# Mutating a minibinder against a plant protein phosphatase

The surface covered by the binder combined a largely hydrophobic helix face with loops bearing charged side chains, aromatic rings and exposed backbone. It belonged to the target, a protein-serine/threonine phosphatase from land plants (Embryophyta). Every structure and binding effect described here was predicted by computation, not measured.

Target sequence: MFGGGMGIYLCSPKTDKTSEDDENAELRYGLSAMQGWRDSMEDAHKAILNVDKNTSTSIFGIFDGHGGKLVAKFCAKHLHQEVLKSEAYAKGDLKASLEYSFLRMDEMMKGASGWKELQSLEETSSQLDKLGNGNSSSNAREDDESDYSYAVLTESNDSNLATKKHKYSDFQGPIYGSTAVVALIRGNKLFVANAGDSRCIMSRRGEAVNLSIDHKPNLEHERKRIESAGGFVHGGRVNGSLNLTRAIGDMEFKGRPDLPPDKQVVTCCPDVVEVDLGPGDEFIVLACDGIWDVMSSQAVVDFVKSRLPTTKTLSSLCEEILDYCLSPTTRQQEGCDNMSIIIVQPKQSGVAASSSTD

Starting binder, 76 residues: SIVDLNDPQIRALIRLLLRSEEAFDRFEDVLKRARRADPAAGRRAGERILEQLEAMGDDSARAEDIGVFLRHFLSQ

The two are predicted to dock like this:
């Protein structure tokens, strides 16, 4: 059954990349994303320099969708806006603004307005697929064994939220979800908010420093919350299903109305870390688990450091990492996921020189 | 559709789930969406798949994982 060796993956990987570079006086960044062996792209990202006119604030996010792409797209569109709108942001409490924005994502996806916005994102995504899909049959899913198993699992059910029976004000939100890892930089302050198993790291004098911890069922704090809310962990999966413990969306795991959001089986509430950036802080990396399942935090730091002197753009370095991580076959799970990565490099000499002259 | 499979097709599906964690993840999503669309049909599909899994007698860790998922799914 070695048609099954390709299983639910494409016959060849989609290696075309979505890449972006930008810079301002204080930072430069590059990013790249690639679908790879999966039959869909459920990752989303956002990178914005100078998010408002009054501060030197930049925001970067990686959103790893599961069970669908719309929650990740919702986060990429709305999360940074909710940071900026928050009362905490206006008061300069950047940690609280990030905590608010994650909670706000779940709130916004419910009810009639949530339904409508998700419908709008699905319609836009469908139109872009038509425009970007040159009707190539070279990478089409192939039903080569007449086995309904592949067809059932890969069937494009029209899950258009707007065309189903779920156009109601009582819409409880999506049953699918997304991780979120978000970095916010203002001056020499870095805040990293994380819900899920995407990760943000930093290179400090060549050593990888994890700025987030992957939310997996084997973490004691996560397991205790899950069990206290009436859930269980089996085989590394929450309720036998989800292999991560925090996410935006996944509303079936948030169905205890007697519990606050941070006490649900799966919570969207992030961990937030604050770091002061100094001269030895070389760059920051955000990536989904498609990268971290293949490369350790230190391996990524080493890879980036070795190529920085000769790279012209950070996005080309990101593209090299994606190609390095991509599996040549589907025989193993590593290297077969969607992949997204952002590299952010502070321009420290200006900031450090300014500080030392005072 | 997952709700329309006959018994041999269900067994073939289970064999795929036993060898592919990605297929298992996709199966969970497909079955949950089927239940949201038609609760009675989704439940019947889950019941039939669990019956076939148990009848096949596979005692691997992956078979146990699939069984745990299905029993929880049906308890909801």
């Amino acid at each position: 059954m070695f048609g099954g060796g390709m299983g639910i993956y494409l016959c060849s990987p989609k290696t075309d990349k979505t890449s972006e570079d930008d810079e301002n006086a204080e930072l430069r960044y590059g990013l790249s994303a690639m679908q790879g062996w999966r039959d869909s792209m459920e990752d989303a990202h956002k990178a914005i320099l100078n998010v408002d006119k009054n501060t030197s604030t930049s925001i970067f996010g990686i959103f790893d969708g599961h069970g669908g792409k719309l929650v990740a797209k919702f986060c990429a569109k709305h999360l940074h806006q909710e940071v900026l709108k928050s009362e905490a942001y206006a008061k300069g409490d950047l940690k609280a603004s990030l905590e608010y924005s994650f909670l706000r994502m779940d709130e916004m996806m419910k009810g009639a307005s949530g339904w409508k916005e998700l419908q709008s994102l699905e319609e836009t995504s469908s139109q872009l697929d038509k425009l970007g899909n040159g009707n190539s049959s070279s990478n089409a899913r192939e039903d080569d064994e007449s086995d309904y198993s592949y067809a059932v699992l890969t069937e494009s059910n029209d899950s258009n939220l707007a065309t189903k029976k779920h156009k109601y004000s009582d819409f409880q939100g999506p049953i699918y979800g997304s991780t979120a890892v978000v970095a916010l930089i203002r001056g020499n302050k870095l805040f990293v908010a994380n819900a899920g198993d995407s990760r943000c790291i930093m290179s400090r004098r060549g050593e990888a420093v994890n700025l987030s911890i992957d939310h997996k069922p084997n973490l004691e704090h996560e397991r205790k919350r899950i069990e206290s809310a009436g859930g269980f962990v089996h085989g590394g999966r929450v309720n036998g299903s989800l292999n991560l413990t925090r996410a935006i969306g996944d509303m079936e795991f948030k169905g205890r109305p007697d519990l606050p959001p941070d006490k649900q089986v799966v919570t969207c509430c992030p961990d937030v870390v604050e770091v002061d950036l100094g001269p030895g802080d070389e760059f920051i990396v955000l990536a989904c688990d498609g990268i971290w399942d293949v490369m350790s935090s230190q391996a990524v730091v080493d890879f980036v450091k070795s190529r920085l002197p000769t790279t012209k753009t950070l996005s080309s370095l990101c593209e090299e990492i994606l190609d390095y991580c991509l599996s040549p076959t589907t025989r193993q799970q590593e290297g077969c996921d969607n992949m997204s990565i952002i590299i952010v490099q502070p321009k420290q000499s200006g900031v450090a020189a300014s500080s030392s002259t005072d | 559709s997952i709700v329309d499979l006959n018994d041999p097709q269900i067994r073939a599906l289970i064999r795929l789930l036993l060898r592919s964690e990605e297929a298992f993840d996709r199966f969970e999503d497909v079955l949950k969406r089927a239940r949201r669309a038609d609760p009675a049909a989704g439940r019947r599909a889950g019941e039939r798949i669990l019956e076939q899994l148990e009848a096949m007698g596979d005692d691997s860790a992956r078979a146990e994982d699939i069984g745990v998922f299905l029993r929880h799914f049906l308890s909801q």

Each round made one mutation in the template, the best design up to that point.

## Round 1: aspartate in place of Ser1

Ser1, at the binder's N-terminus, only grazed target Val152 and Glu155. With aspartate there, the design ranked about the same, and the template stayed. The new residue was equally peripheral, and a lost contact between binder Leu5 and target Val152 apparently mattered little.

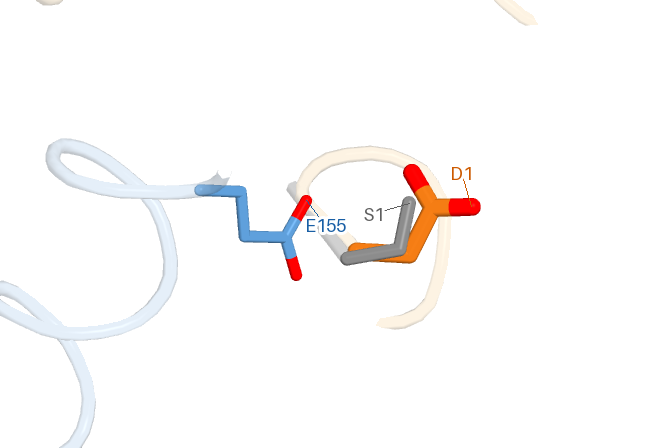
Aspartate (orange) in place of Ser1 (gray), with target Glu155 (blue). Throughout, dashed lines are the polar contacts of just the one model drawn; the discussion ignores those that don't recur across predictions.

## Round 2: glutamine in place of Glu22

Glu22, in binder helix 2, lay against target Ile8 and Tyr9 and formed a salt bridge with Arg38, close to the like charge of Asp337. Glutamine left the ranking essentially unchanged and was not kept. It retained the Ile8 and Tyr9 contacts without the salt bridge, suggesting that the charge brought little net benefit.

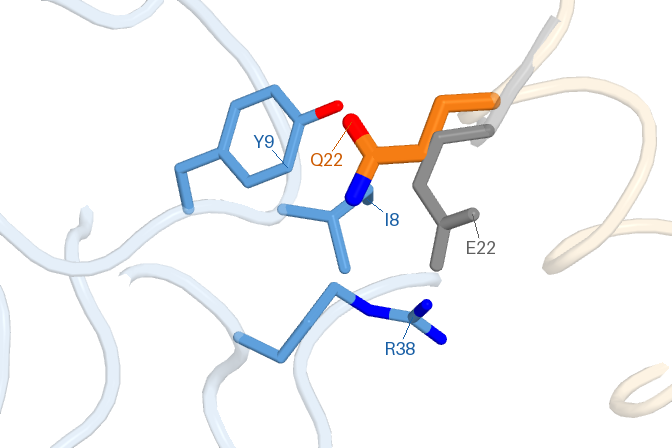
Glutamine in place of Glu22, with target Ile8, Tyr9 and Arg38.

## Round 3: asparagine in place of Asp29

Asp29, in helix 2, scarcely reached target Gly67. The asparagine variant ranked better and became the template. Its amide settled against Gly67 and hydrogen-bonded to that residue's backbone. Asparagine can donate a hydrogen bond where charged aspartate cannot, which probably suited this exposed main chain.

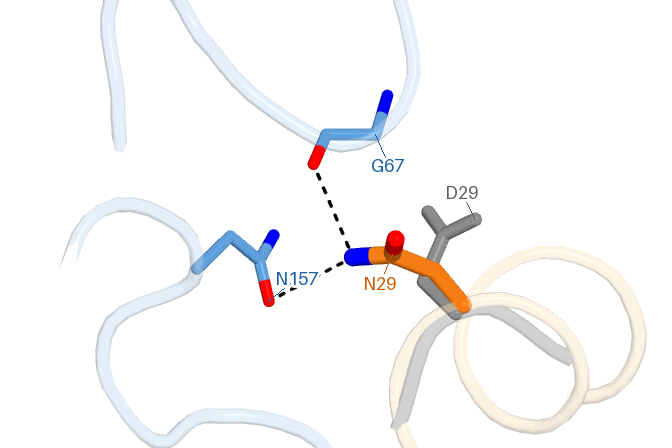
Asparagine in place of Asp29, with target Gly67 and Asn157.

## Round 4: glutamate in place of Ala23

Ala23, in helix 2, made only glancing contact with target Ile8 and Leu153. Glutamate was expected neither to help nor to hurt, so alanine remained. The longer side chain rested against both residues, while binder Leu13 lost packing with target Ser149. Placing a charge beside hydrophobic groups may have offset the added contact.

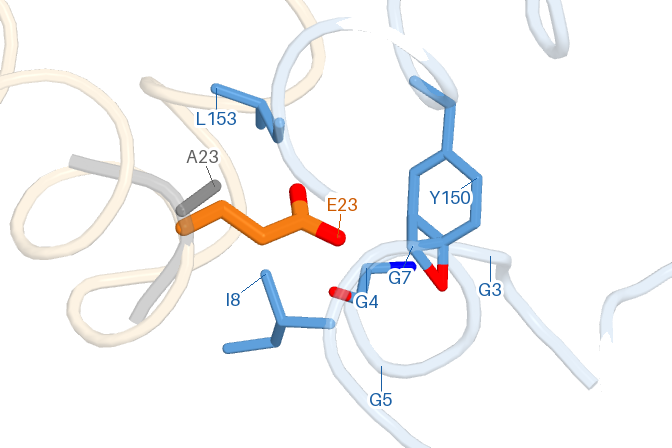
Glutamate in place of Ala23, with target residues including Ile8, Tyr150 and Leu153.

## Round 5: tyrosine in place of Arg36

Arg36, in helix 2, hydrogen-bonded to the backbone of target Gly173. Tyrosine was superior by the score and joined Asn29 in the template. It gave up that bond and lay against target Ile175, whose nonpolar side chain probably favored a ring over a flexible, charged partner.

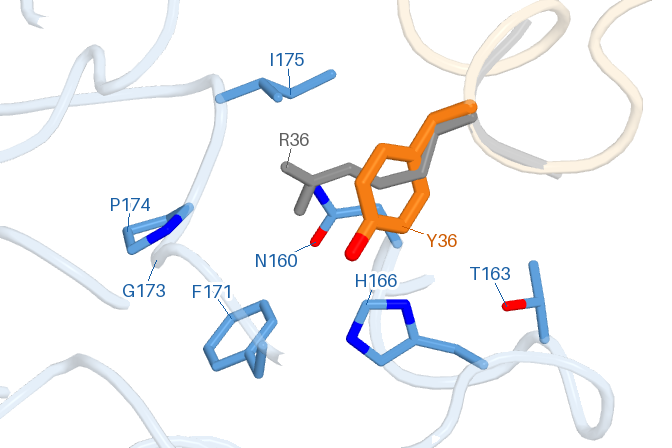
Tyrosine in place of Arg36, with target residues including Thr163, His166, Gly173 and Ile175.

## Round 6: alanine in place of Glu22

Glu22 still contacted target Ile8 and Tyr9 and paired with Arg38. Shortening it to alanine made no appreciable difference to the ranking, and the template stood. Alanine still reached Ile8 and Tyr9, so the salt bridge again seemed dispensable. Elsewhere, binder Glu21 gained packing with target Gln333, and binder Arg19 lost its hydrogen bond to target Tyr150.

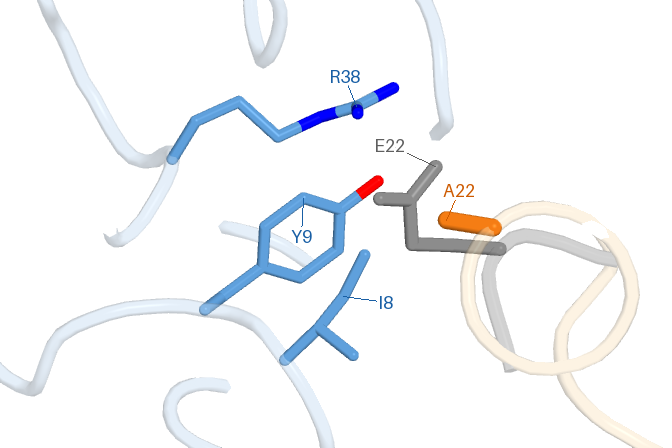
Alanine in place of Glu22, with target Ile8, Tyr9 and Arg38.

## Round 7: tyrosine in place of Lys32

Lys32, in helix 2, made a hydrogen bond to target Ser241 and a salt bridge with Glu252. The tyrosine variant ranked far worse and was discarded. The ring touched Glu252 but made neither polar interaction. Binder Arg35 picked up a salt bridge to Glu252 without rescuing the design, suggesting that the exact placement of lysine's charged tip mattered.

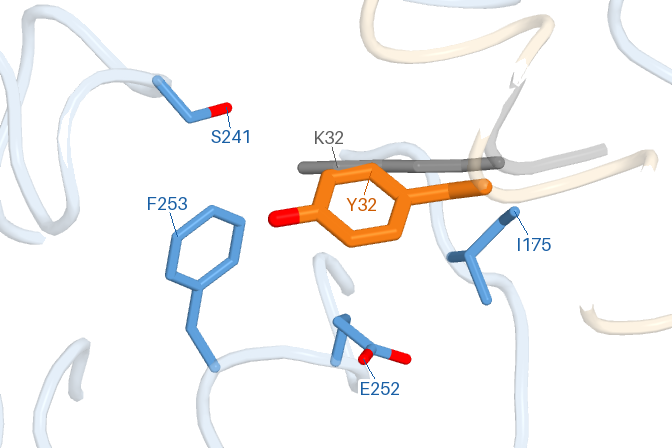
Tyrosine in place of Lys32, with target Ile175, Ser241, Glu252 and Phe253.

## Round 8: asparagine in place of Arg19

Arg19, in helix 1, hydrogen-bonded to target Tyr150 and, backbone to backbone, to Gly4. Asparagine came out about level with the template and was set aside. Both bonds disappeared, perhaps balanced by a new contact from binder Leu5 to target Tyr148 and a backbone hydrogen bond from binder Gln9 to target Ser149.

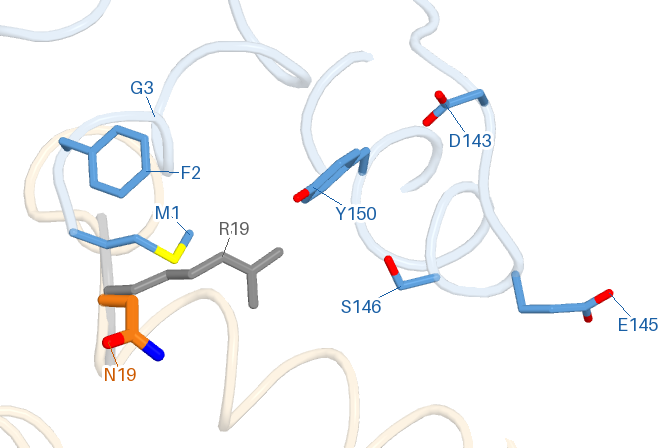
Asparagine in place of Arg19, with target residues including Gly3, Ser146 and Tyr150.

## Round 9: aspartate in place of Glu22

This mutation shortened the acidic side chain beside target Ile8, Tyr9 and Arg38. It was roughly equivalent by the score, and glutamate stayed. Aspartate preserved the salt bridge, hydrogen-bonded to Tyr9 and reached target Gln333. Every residue tried here touched Ile8 and Tyr9, which may have been all the position needed.

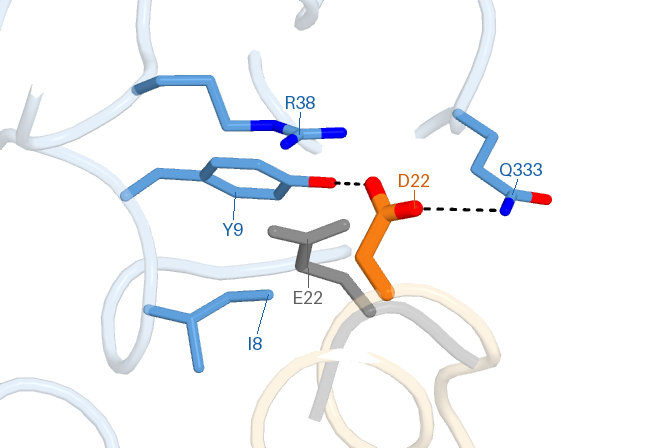
Aspartate in place of Glu22, with target Ile8, Tyr9, Arg38 and Gln333.

## Round 10: leucine in place of Val68

Val68, in helix 4, sat against target Phe232 and His234. Leucine was expected to hurt greatly and was rejected. It touched the same residues, so the contacts did not explain the result. Possibly the longer side chain fitted poorly in a space suited to valine.

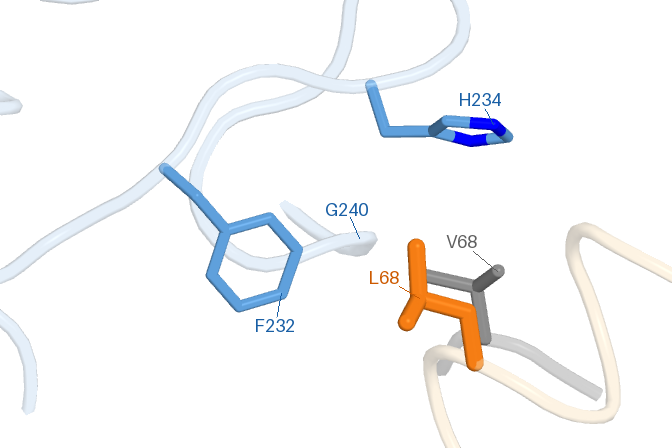
Leucine in place of Val68, with target Phe232, His234 and Gly240.

## Round 11: phenylalanine in place of Gln9

Gln9, in helix 1, leaned on target Tyr148. The ranking hardly moved with phenylalanine, and the template was retained. Phe9 kept that contact, reached target Glu145 and hydrogen-bonded through its backbone to target Ser149, while binder Ala12 also met Glu145. Extra contact in this region apparently added little.

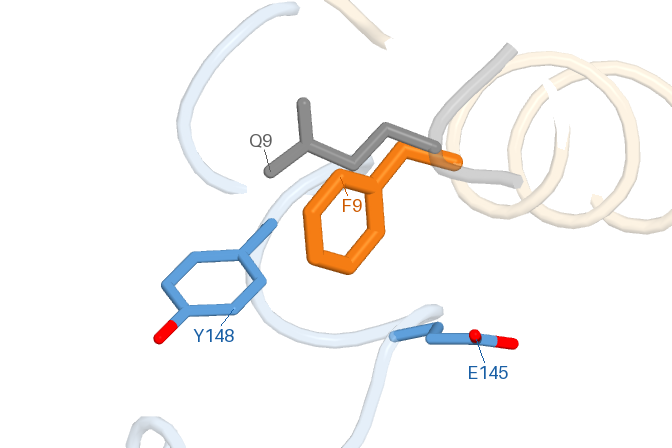
Phenylalanine in place of Gln9, with target Glu145 and Tyr148.

## Round 12: glutamate in place of Arg19

Glutamate reversed the charge of Arg19, the hydrogen-bond partner of target Gly4 and Tyr150. The variant ranked alongside the template and was not adopted. Both bonds were lost again, and binder Leu16 gained contact with target Leu153. Together with the asparagine result, this suggested that neither the bonds nor the positive charge was essential.

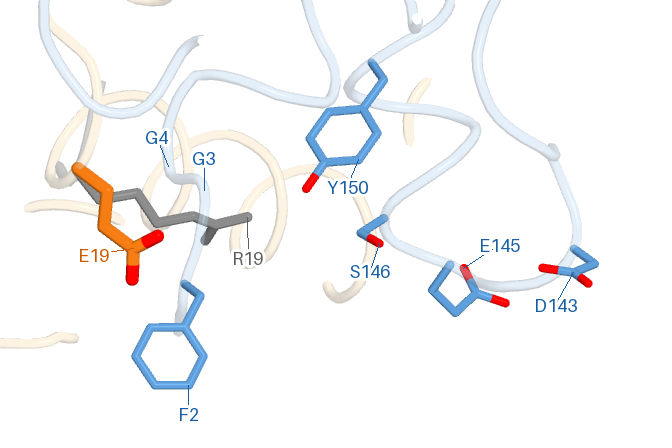
Glutamate in place of Arg19, with target residues including Gly4, Glu145 and Tyr150.

## Round 13: leucine in place of Phe69

Phe69, in helix 4, rested on target Ser241. Leucine was inferior by the score, so phenylalanine remained. Leucine still touched Ser241, but binder Glu28 lost its salt bridge to target Arg237 and its hydrogen bond to Ser241. The larger ring may have supported the local packing better.

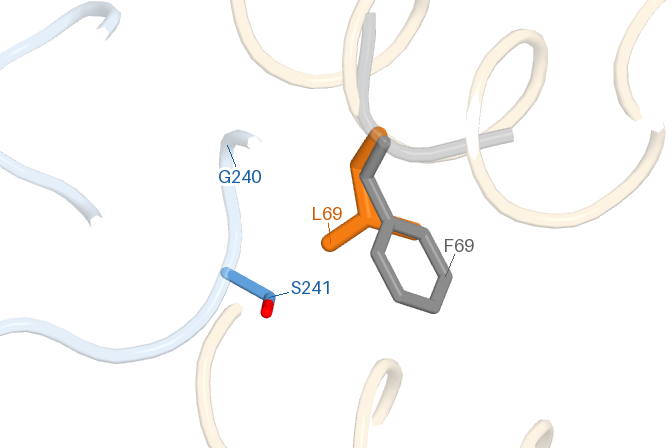
Leucine in place of Phe69, with target Gly240 and Ser241.

## Round 14: isoleucine in place of Glu28

Glu28, in helix 2, paired with target Arg237 and both touched and hydrogen-bonded to Ser241. Isoleucine was expected to help and entered the template. It kept only the packing against Ser241, while binder Phe69 gained contact with target Gly240, and binder Ala12 with target Glu145. Glutamate's polar bonds may not have repaid the cost of stripping water from its charge.

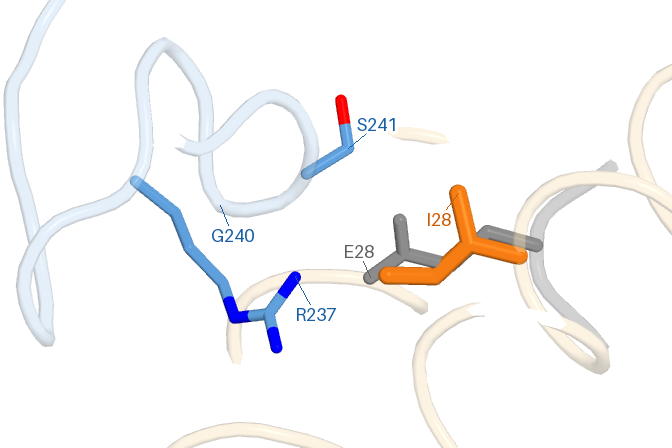
Isoleucine in place of Glu28, with target Arg237, Gly240 and Ser241.

## Round 15: leucine in place of Ser1

Ser1 now only brushed target Val152. Leucine ranked about the same and was not carried forward. Like aspartate, it probably lay too far out to contribute. Binder Arg33 lost packing with target Asn157 at no evident cost.

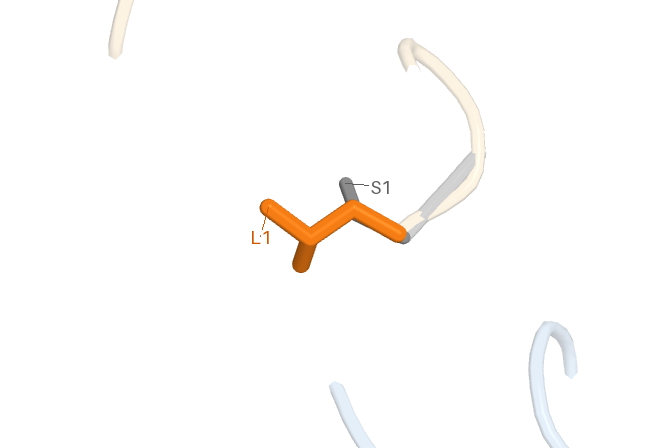
Leucine in place of Ser1, with no target residue near enough to be drawn.

## Round 16: phenylalanine in place of Tyr36

In the current template, Tyr36 nestled among target Thr163, His166 and Ile175. Removing its hydroxyl was neutral by the score, and tyrosine stayed. Phenylalanine kept only the Ile175 contact, and binder Ala12 parted from target Glu145. A ring against Ile175 therefore seemed to be the useful feature.

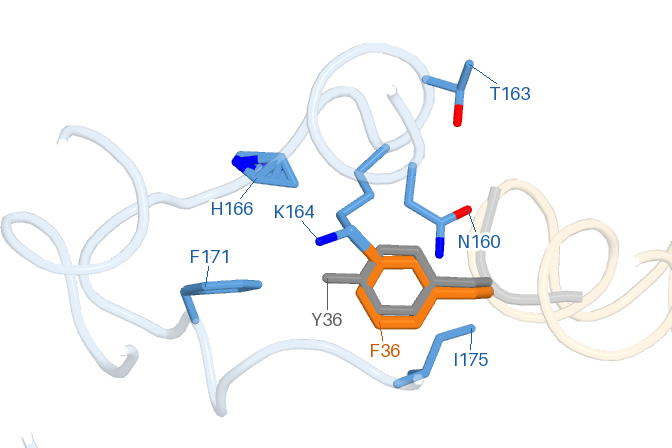
Phenylalanine in place of Tyr36, with target residues including Thr163, His166 and Ile175.

## The combined mutations at positions 28, 29 and 36

Best design: SIVDLNDPQIRALIRLLLRSEEAFDRFINVLKRARYADPAAGRRAGERILEQLEAMGDDSARAEDIGVFLRHFLSQ

This design carried isoleucine in place of Glu28, asparagine in place of Asp29 and tyrosine in place of Arg36, all in helix 2. It ranked far better than the start, and its interface was predicted with confidence. Binder Asn29 still touched target Gly67, although the earlier hydrogen bond was absent from this model, leaving that explanation tentative.

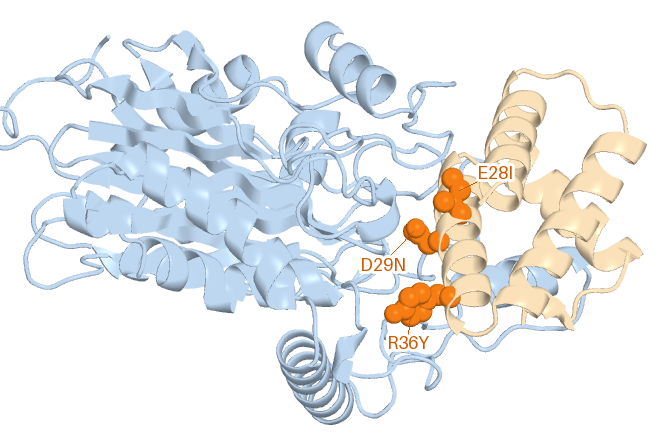
The whole final complex, with the target pale blue, the binder pale orange and the mutated side chains as orange spheres.

## What the predictions favored

Binder helix 2 carried much of the modelled interface. The predictions favored a nonpolar side chain at position 28 against target Ser241, a neutral amide at 29 beside target Gly67, lysine at 32 between target Ser241 and Glu252, and an aromatic ring at 36 on target Ile175. In helix 4 they favored compact valine at 68 against target Phe232 and His234, and phenylalanine at 69 over target Gly240 and Ser241.

Other contacts persisted but went untested. These included binder Leu13, Leu16 and Val30 along the target helix bearing Ser149 and Leu153, and salt bridges from binder Glu21 and Asp25 to target Arg237 and from binder Arg26 to target Asp39.

Binder positions 1, 9, 19, 22 and 23 tolerated the mutations tried without benefiting. The predictions argued against leucine in place of Phe69 and, most strongly, against tyrosine in place of Lys32 and leucine in place of Val68.